# Designing a nanobody against AP complex subunit sigma

Target, AP complex subunit sigma: MIRFILVQNRQGKTRLSKWYVPYDDDEKVHLRGEVHRLVAPRDQSNFVEVGLFFCVCVDANDNELAYLEAIHFFVEVLDTFFDNVCELDLVFNFYKVYAIVDEIFLAGEIEATSKDVILARLEELEKLE

Starting nanobody, numbered sequentially along the chain: EVQLQASGGGLVQAGGSLRLSCAASGSGVNIDAMAWYRQSPGKERELVAKSSAGDIYYADSVKGRFTISNDAAKNTVDLQMNSLKPEDTAVYYCNAWQIKDFGYFFLIIDVWGQGTQVTVSS

Predicted structure:
């Protein structure tokens, strides 16, 4: 089960947060800061073109490979939808980004879905704009 | 696979002290953060103290009474609890984070130990 998903820039600004455990607001603030302090020194630019850290917190007894595949899939959907996703895409289109998150990770569980299904639903959202 | 073993709980009179200890096992383990939580009957689990990356955090209810200390070489974290009150009665849980780096992203493994009962009598 997923505890939370955070996407942060190199300076520690959170661009996406999804919480599947009922943390209070003070704890969320501490968690955002703690994740940045622990992650930022480790990675010398692994999501280099966008300058973002994708962080997923999961239970120790869960299948780690499944979560790695799901995170990779999430990034692929973002890249396809935004044509090389960048930080500003997450800021200006946050509701679409959260829609993608919810298609892949429902209630902290990985959903079986396809990129084509997600992209088709996002096209419908764009028609309503 | 990482396992956490908490110990040191027990019964103590109000005003007394206890020292809890938590050890991480699972050979070759890299532990990035360790914390103590507690849960009283009928309440949600709450963060008591956390040690990560040289930073230490305490809940307001325990500041000045509890001290967290860690030994990174042994992957242990202790909680020294002084001036104990009946409201400190709870099951105390050790928690750890293990971070895994994967080119494009980070996976944070949230590890929980079994609880140790602390009972403070008046």
């Amino acid at each position: 089960m997923i505890r939370f998903i955070l996407v942060q820039n190199r300076q520690g600004k959170t661009r996406l947060s999804k919480w599947y455990v009922p943390y209070d607001d003070d704890e969320k603030v501490h968690l955002r800061g703690e994740v940045h302090r622990l992650v930022a020194p480790r990675d010398q630019s692994n999501f280099v073109e966008v300058g973002l850290f994708f962080c997923v917190c999961v239970d120790a007894n869960d299948n780690e490979l499944a979560y790695l595949e799901a995170i990779h899939f999430f990034v692929e959907v973002l890249d396809t939808f935004f044509d090389n996703v960048c930080e500003l895409d997450l800021v200006f289109n946050f509701y679409k980004v959260y829609a993608i998150v919810d298609e892949i990770f429902l209630a902290g569980e990985i959903e079986a879905t396809s990129k084509d299904v997600i992209l088709a639903r996002l096209e419908e959202l764009e028609k309503l704009e | 696979e990482v396992q956490l073993q908490a110990s040191g709980g027990g019964l103590v009179q109000a005003g007394g002290s206890l020292r809890l200890s938590c050890a991480a096992s699972g050979s070759g383990v890299n532990i990035d953060a360790m914390a103590w939580y507690r849960q009283s009957p009928g309440k949600e689990r709450e963060l008591v103290a956390k040690s990560s990356a040289g930073d230490i955090y305490y809940a307001d209810s325990v500041k000045g009474r509890f001290t967290i200390s860690n030994d990174a070489a042994k992957n242990t974290v202790d909680l020294q609890m002084n001036s104990l009150k009946p409201e400190d009665t709870a099951v105390y849980y050790c928690n750890a984070w293990q971070i895994k780096d994967f080119g494009y992203f980070f996976l944070i493994i949230d590890v929980w130990g079994q609880g140790t009962q602390v009972t403070v009598s008046s």

Every structure here, and every gain, loss or tie, is a computational estimate rather than a measurement.

## 1. F102V/F105G

Would F102V/F105G, both in CDR3, make the binder better?

Result: Probably, yes, and this variant becomes the parent sequence. V102 keeps the contact with target L68 and adds I71. Glycine gives up most of F105's contact with target F54, L68, I71 and H72, while binder L107 gains target Y67 and I71. Removing bulk may let the loop settle against this helix.

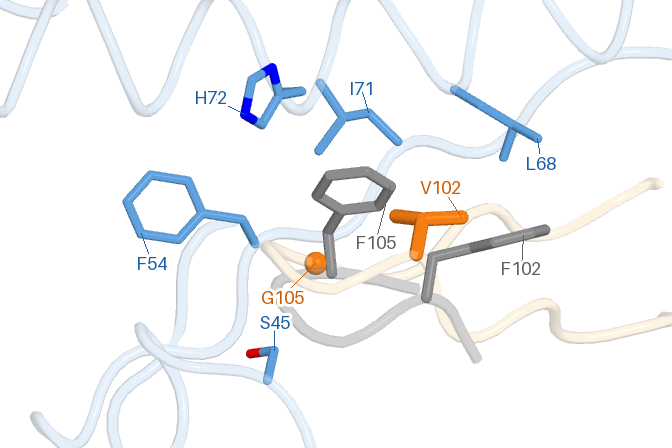
F105G and F102V near target F54, L68, I71 and H72, with old side chains gray, new ones orange and target residues blue. Dashes in these pictures mark polar contacts in a single prediction; the discussion ignores those that don't recur across predictions.

## 2. D32L/D101K

Does D32L/D101K affect how the binder binds the target?

Result: It seems to: predicted binding weakens. In the parent sequence, D32 in CDR1 and D101 in CDR3 both form salt bridges with target R42. Now L32 merely rests against that arginine, and K101 pairs with target D43. Leaving R42 without these acidic partners is a plausible cost.

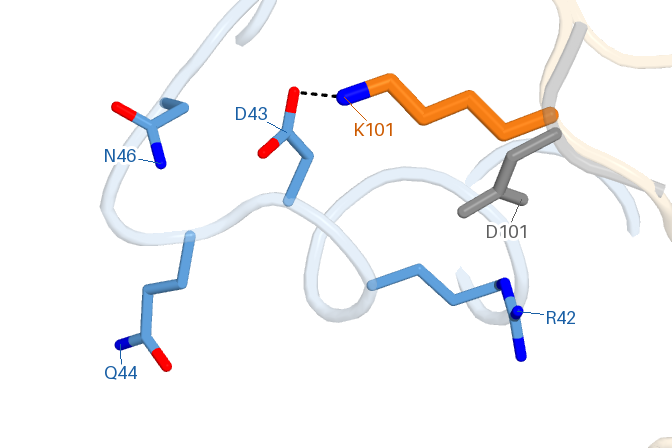
D101K near target R42, D43, Q44 and N46.

## 3. D101S/I109L

How does D101S/I109L alter the interaction between binder and target?

Result: It leaves the predicted interaction about the same, so the parent sequence stays. S101 drops the salt bridge to target R42, and CDR3 residue 109 shifts its contact from target A60 to E64. With binder D32 still present, the bridge from 101 appears dispensable.

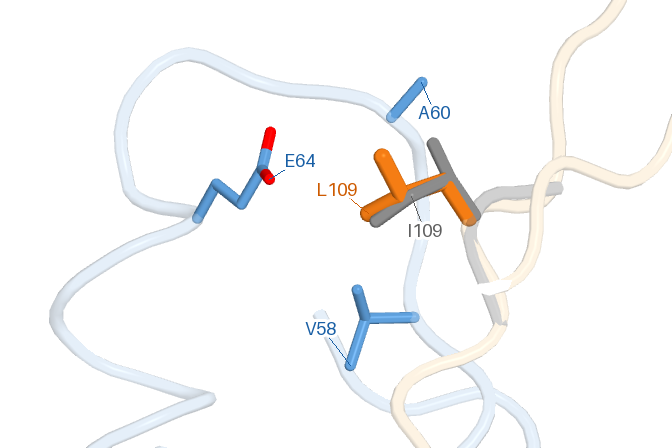
I109L near target V58, A60 and E64.

## 4. V102I/L107S

Would V102I/L107S leave the binder binding any differently from the parent sequence?

Result: Yes, more weakly, by prediction. I102 meets target L68 and I71 just as valine does. L107 lies across target V56, V58, E64, Y67, L68 and I71, whereas serine only grazes V56 and L68. A small polar side chain probably leaves this largely hydrophobic patch poorly covered.

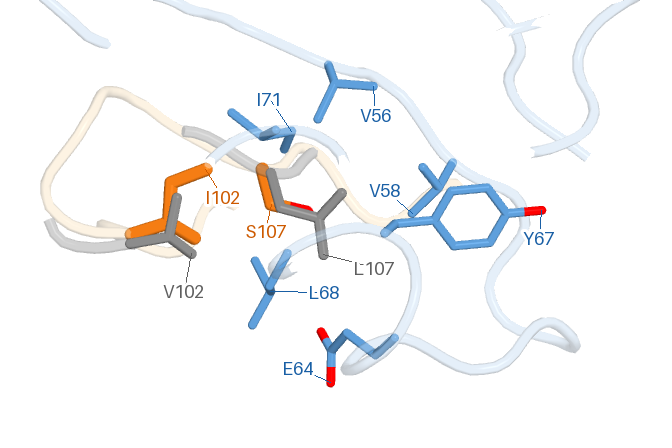
L107S and V102I near target V56, V58, Y67, L68 and I71.

## 5. V102M/D110N

Is V102M/D110N tolerated without loss of affinity?

Result: Yes, with predicted affinity about unchanged, though it is not carried forward. M102 keeps target L68 but loses I71. In CDR3, N110 gives up the salt bridge to target R3, but replaces a like-charge encounter with target D59 by a hydrogen bond. These effects may cancel, and the backbone hydrogen bonds to target V58 and A60 survive.

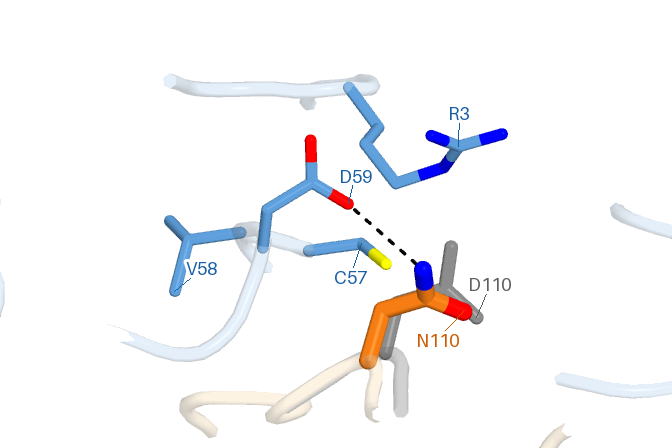
D110N near target R3, C57, V58 and D59.

## 6. F106D/I109L

Would F106D/I109L make the binder better?

Result: Probably not; it looks far worse, and no reliable bound arrangement emerges. In the parent sequence, F106 in CDR3 nestles among target V39, R42, F53 and C55, and its backbone pairs with F54 and V56. Since I109L is tolerated in variant 3, the likely cause is putting a charge into this mostly nonpolar site.

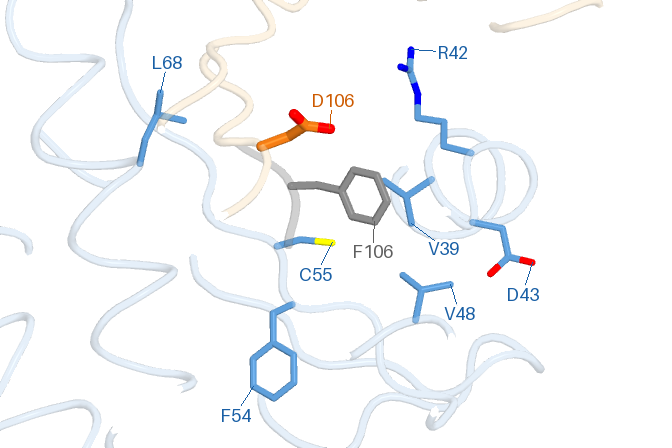
F106D, laid onto the parent sequence's pose, near target V39, R42, F54 and C55.

## 7. I99E/G105N

Does I99E/G105N affect how the binder binds the target?

Result: It seems to: predicted binding weakens greatly. In CDR3, I99 covers target L38, V39 and R42. Glutamate trades that for a salt bridge to R42, while binder D32 loses its own. N105 touches target I71. The new ion pair may be poor compensation for lost hydrophobic contact, although either change could contribute.

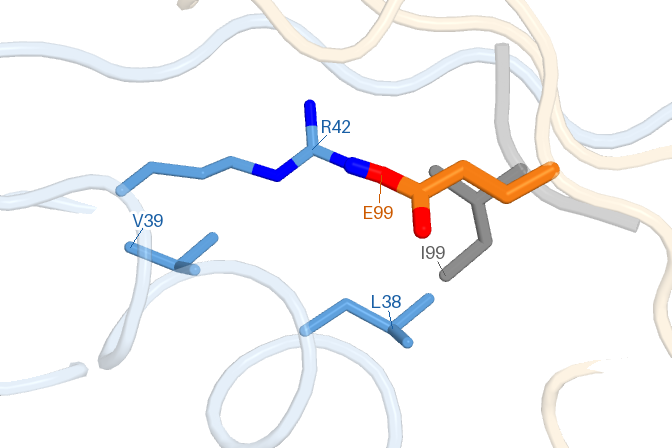
I99E near target L38, V39 and R42.

## 8. A33G/D101N/L107F

How does A33G/D101N/L107F alter the interaction?

Result: The predicted interaction is diminished. In CDR1, residue 33 has little target contact before or after. N101 loses the bridge to target R42, and F107 keeps target V56, Y67, L68 and I71 but loses V58 and E64. The ring may fit less well than leucine, but nothing separates the three changes.

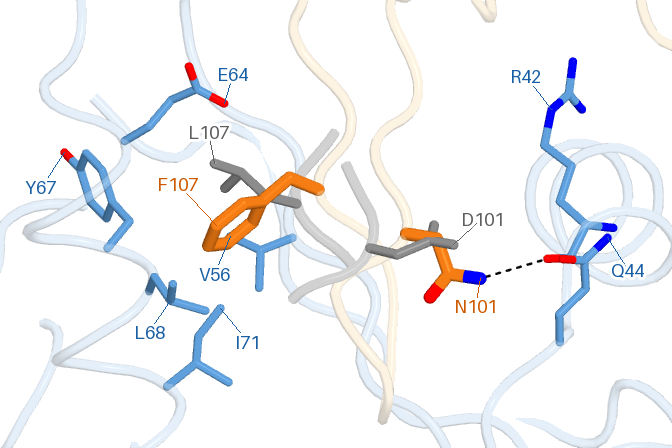
L107F and D101N near target R42, V56, E64, Y67, L68 and I71.

## 9. D101S/G103P/I109L

Would D101S/G103P/I109L leave the binder binding any differently from the parent sequence?

Result: Yes, more strongly, by prediction, and it becomes the parent sequence. S101 makes no lasting contact, and L109 touches target E64 as well as A60. The only difference from the neutral variant 3 is G103P, so proline earns the credit in this setting. Where glycine just brushes target N46, proline leans on L68, and it may also stiffen CDR3.

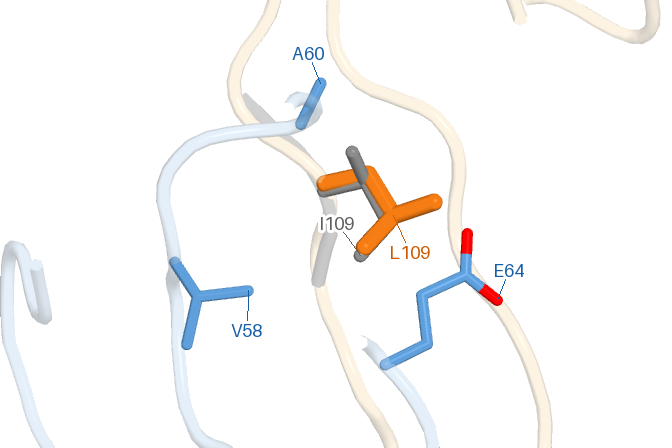
I109L near target V58, A60 and E64.

## 10. K50Y/Y104F

Is K50Y/Y104F tolerated without loss of affinity?

Result: No, predicted affinity falls. In CDR2, Y50 lies against target H30 and E34 but cannot make lysine's salt bridge to E34. In CDR3, F104 preserves tyrosine's contacts with target H72 and V75 and its backbone pairing with F54. The lost charge is the more visible explanation, though the missing hydroxyl could also matter.

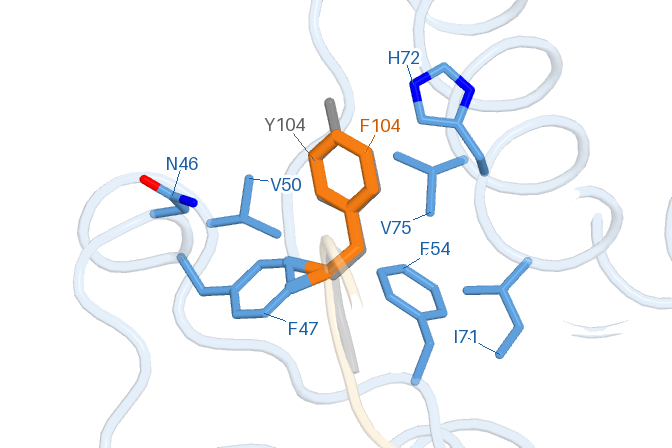
Y104F near target F54, I71, H72 and V75.

## 11. S52G/V102F/D110E

Would S52G/V102F/D110E make the binder better?

Result: Probably not; it looks about unchanged, and the parent sequence stays. In CDR2, G52 loses serine's hydrogen bond to target E34 and its contact with L38. F102 still meets target L68, and E110 keeps the R3 salt bridge and backbone bonds, though it sits near target D59's like charge. The contacts do not explain why these losses cost so little.

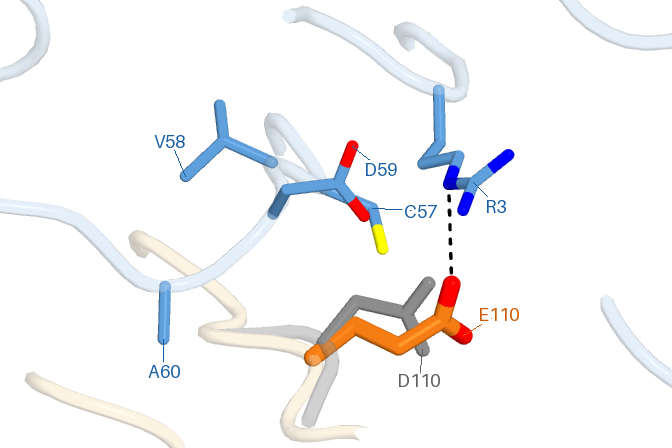
D110E near target R3, C57, V58, D59 and A60.

## 12. A33I/K100H/I108A

Does A33I/K100H/I108A affect how the binder binds the target?

Result: It seems to: predicted binding weakens sharply. I33 gains firmer contact with target L38, but in CDR3, H100 loses lysine's salt bridge to target E64. A108 keeps its backbone bonds yet no longer reaches target F4 and V35 as isoleucine does. An underfilled hydrophobic pocket and a missing ion pair could both contribute.

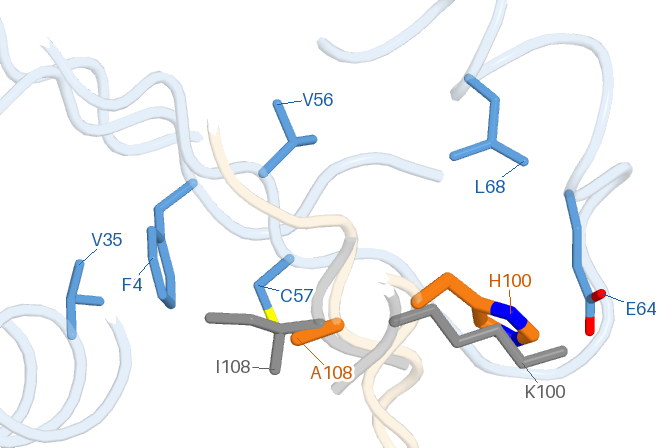
I108A and K100H near target F4, V35, C57 and E64.

## 13. F106H/L107G/I108F

How does F106H/L107G/I108F alter the interaction?

Result: The predicted interaction is greatly diminished. H106 keeps phenylalanine's neighbours but is more polar. G107 largely abandons leucine's contacts with target E64, Y67 and I71, while F108 loses target F4 and gains L38, V39 and C55. The backbone bonds from 106 and 108 persist, suggesting that strand pairing also needs well-fitted side chains.

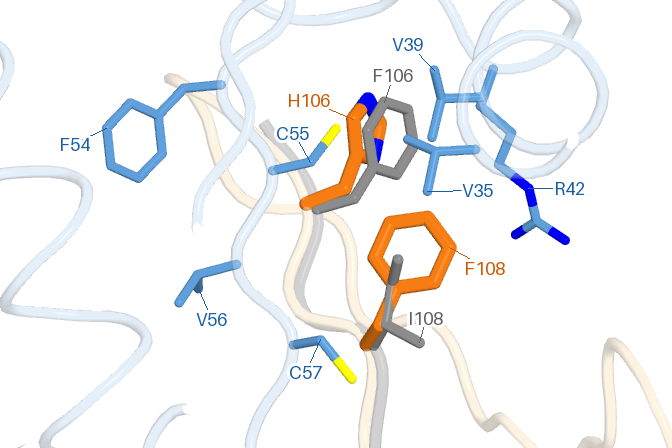
F106H and I108F near target V35, V39, R42, C55 and C57.

## 14. D55G/V102I

Would D55G/V102I leave the binder binding any differently from the parent sequence?

Result: Yes, more strongly, by prediction, and it becomes the parent sequence. In CDR2, G55 gives up aspartate's salt bridge to target R37, while I102 touches target L68 as valine does. Elsewhere, binder Y37 and K50 gain contact with target E27 and L31, respectively. Glycine may let CDR2 reseat, but the contacts do not clearly explain the gain, and neither change is tested alone.

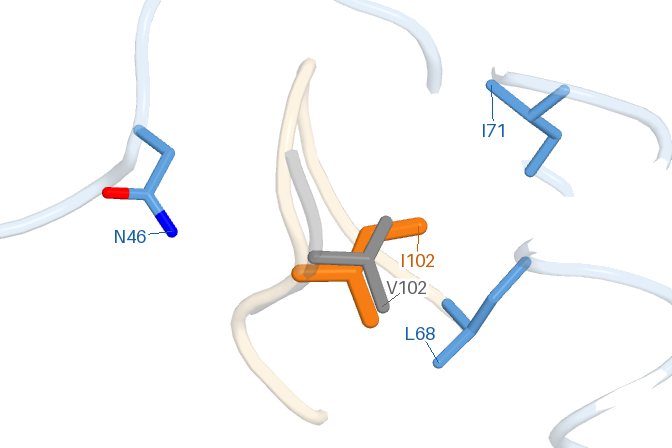
V102I near target N46, L68 and I71.

## 15. I99P/I102W

Is I99P/I102W tolerated without loss of affinity?

Result: No, predicted affinity drops steeply. P99 keeps target L38 but loses R42, and binder D32 loses its bridge to that arginine. W102 spreads from target L68 to I71 and H72, and its backbone bonds to R42. Despite these added contacts, proline or the large indole may distort the loop.

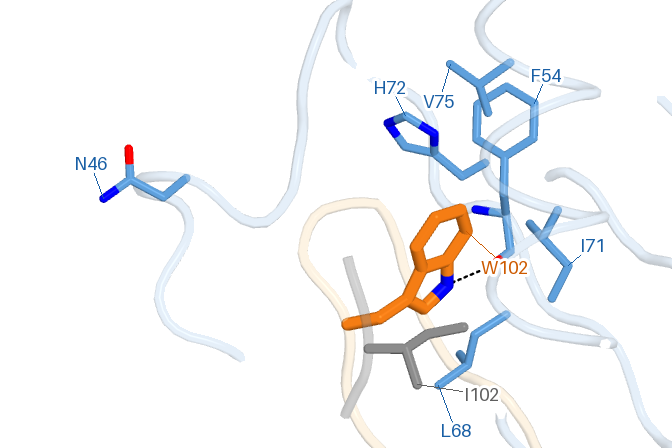
I102W near target F54, L68, I71 and H72.

## 16. S52R/Y104R/L107F

Would S52R/Y104R/L107F make the binder better?

Result: Probably not; it looks far worse. R52 swaps serine's hydrogen bond to target E34 for a salt bridge and loses L38. R104 pairs with target D79 but gives up tyrosine's side-chain contacts with V48, F54, I71 and H72. F107 moves from target V56 and V58 toward Y67, L68 and I71. The new ion pairs apparently fail to repay the lost packing.

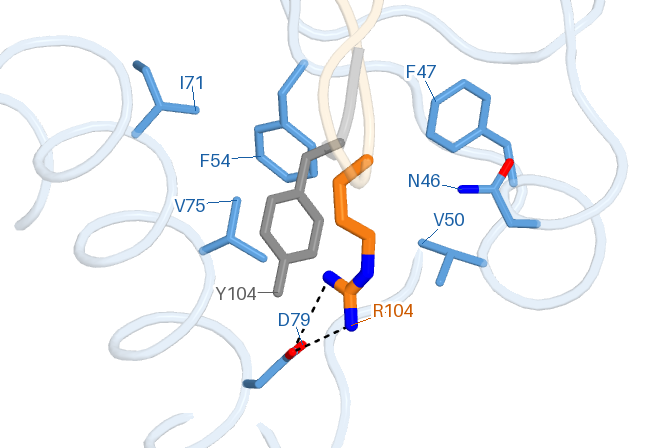
Y104R near target V50, F54, I71, V75 and D79.

## What this target wants from a binder

The best design is variant 14, predicted to bind far better than the start, with a confidently modelled interface. It carries D55G/D101S/F102I/G103P/F105G/I109L.

Its sequence is: EVQLQASGGGLVQAGGSLRLSCAASGSGVNIDAMAWYRQSPGKERELVAKSSAGGIYYADSVKGRFTISNDAAKNTVDLQMNSLKPEDTAVYYCNAWQIKSIPYGFLILDVWGQGTQVTVSS

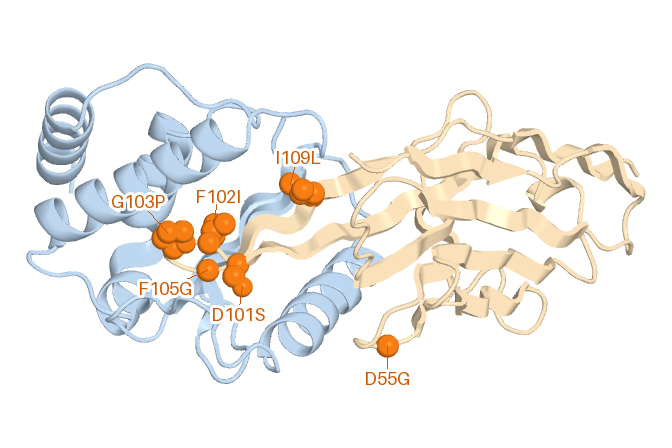
The whole final complex, with the target pale blue, the binder pale orange and side chains that differ from the start as orange spheres.

The predictions favor a CDR3 whose backbone, at 104, 106, 108 and 110, pairs with the target from F54 to A60, with fitted hydrophobic side chains alongside. That means aromatic Y104 near target H72 and V75, F106 at V39 and C55, leucine at 107 by V56 and V58, and I108 at F4 and V35. Binder W97, never varied, and I99 cover the helix around target L38. The preferred loop has glycine at 105, proline at 103 and a moderate hydrophobic residue at 102.

Around this core, the predictions favor keeping binder D32 opposite target R42, K50 by E34 and K100 by E64. Acids at binder 55 and 101 appear dispensable, and 110 accepts aspartate, asparagine or glutamate.

They disfavor variants that put charges at binder 99, 104 or 106, shrink 107 or 108, or swap those two for phenylalanine, as well as the pairing of P99 with W102. Since these changes come in groups, the individual preferences remain inferences.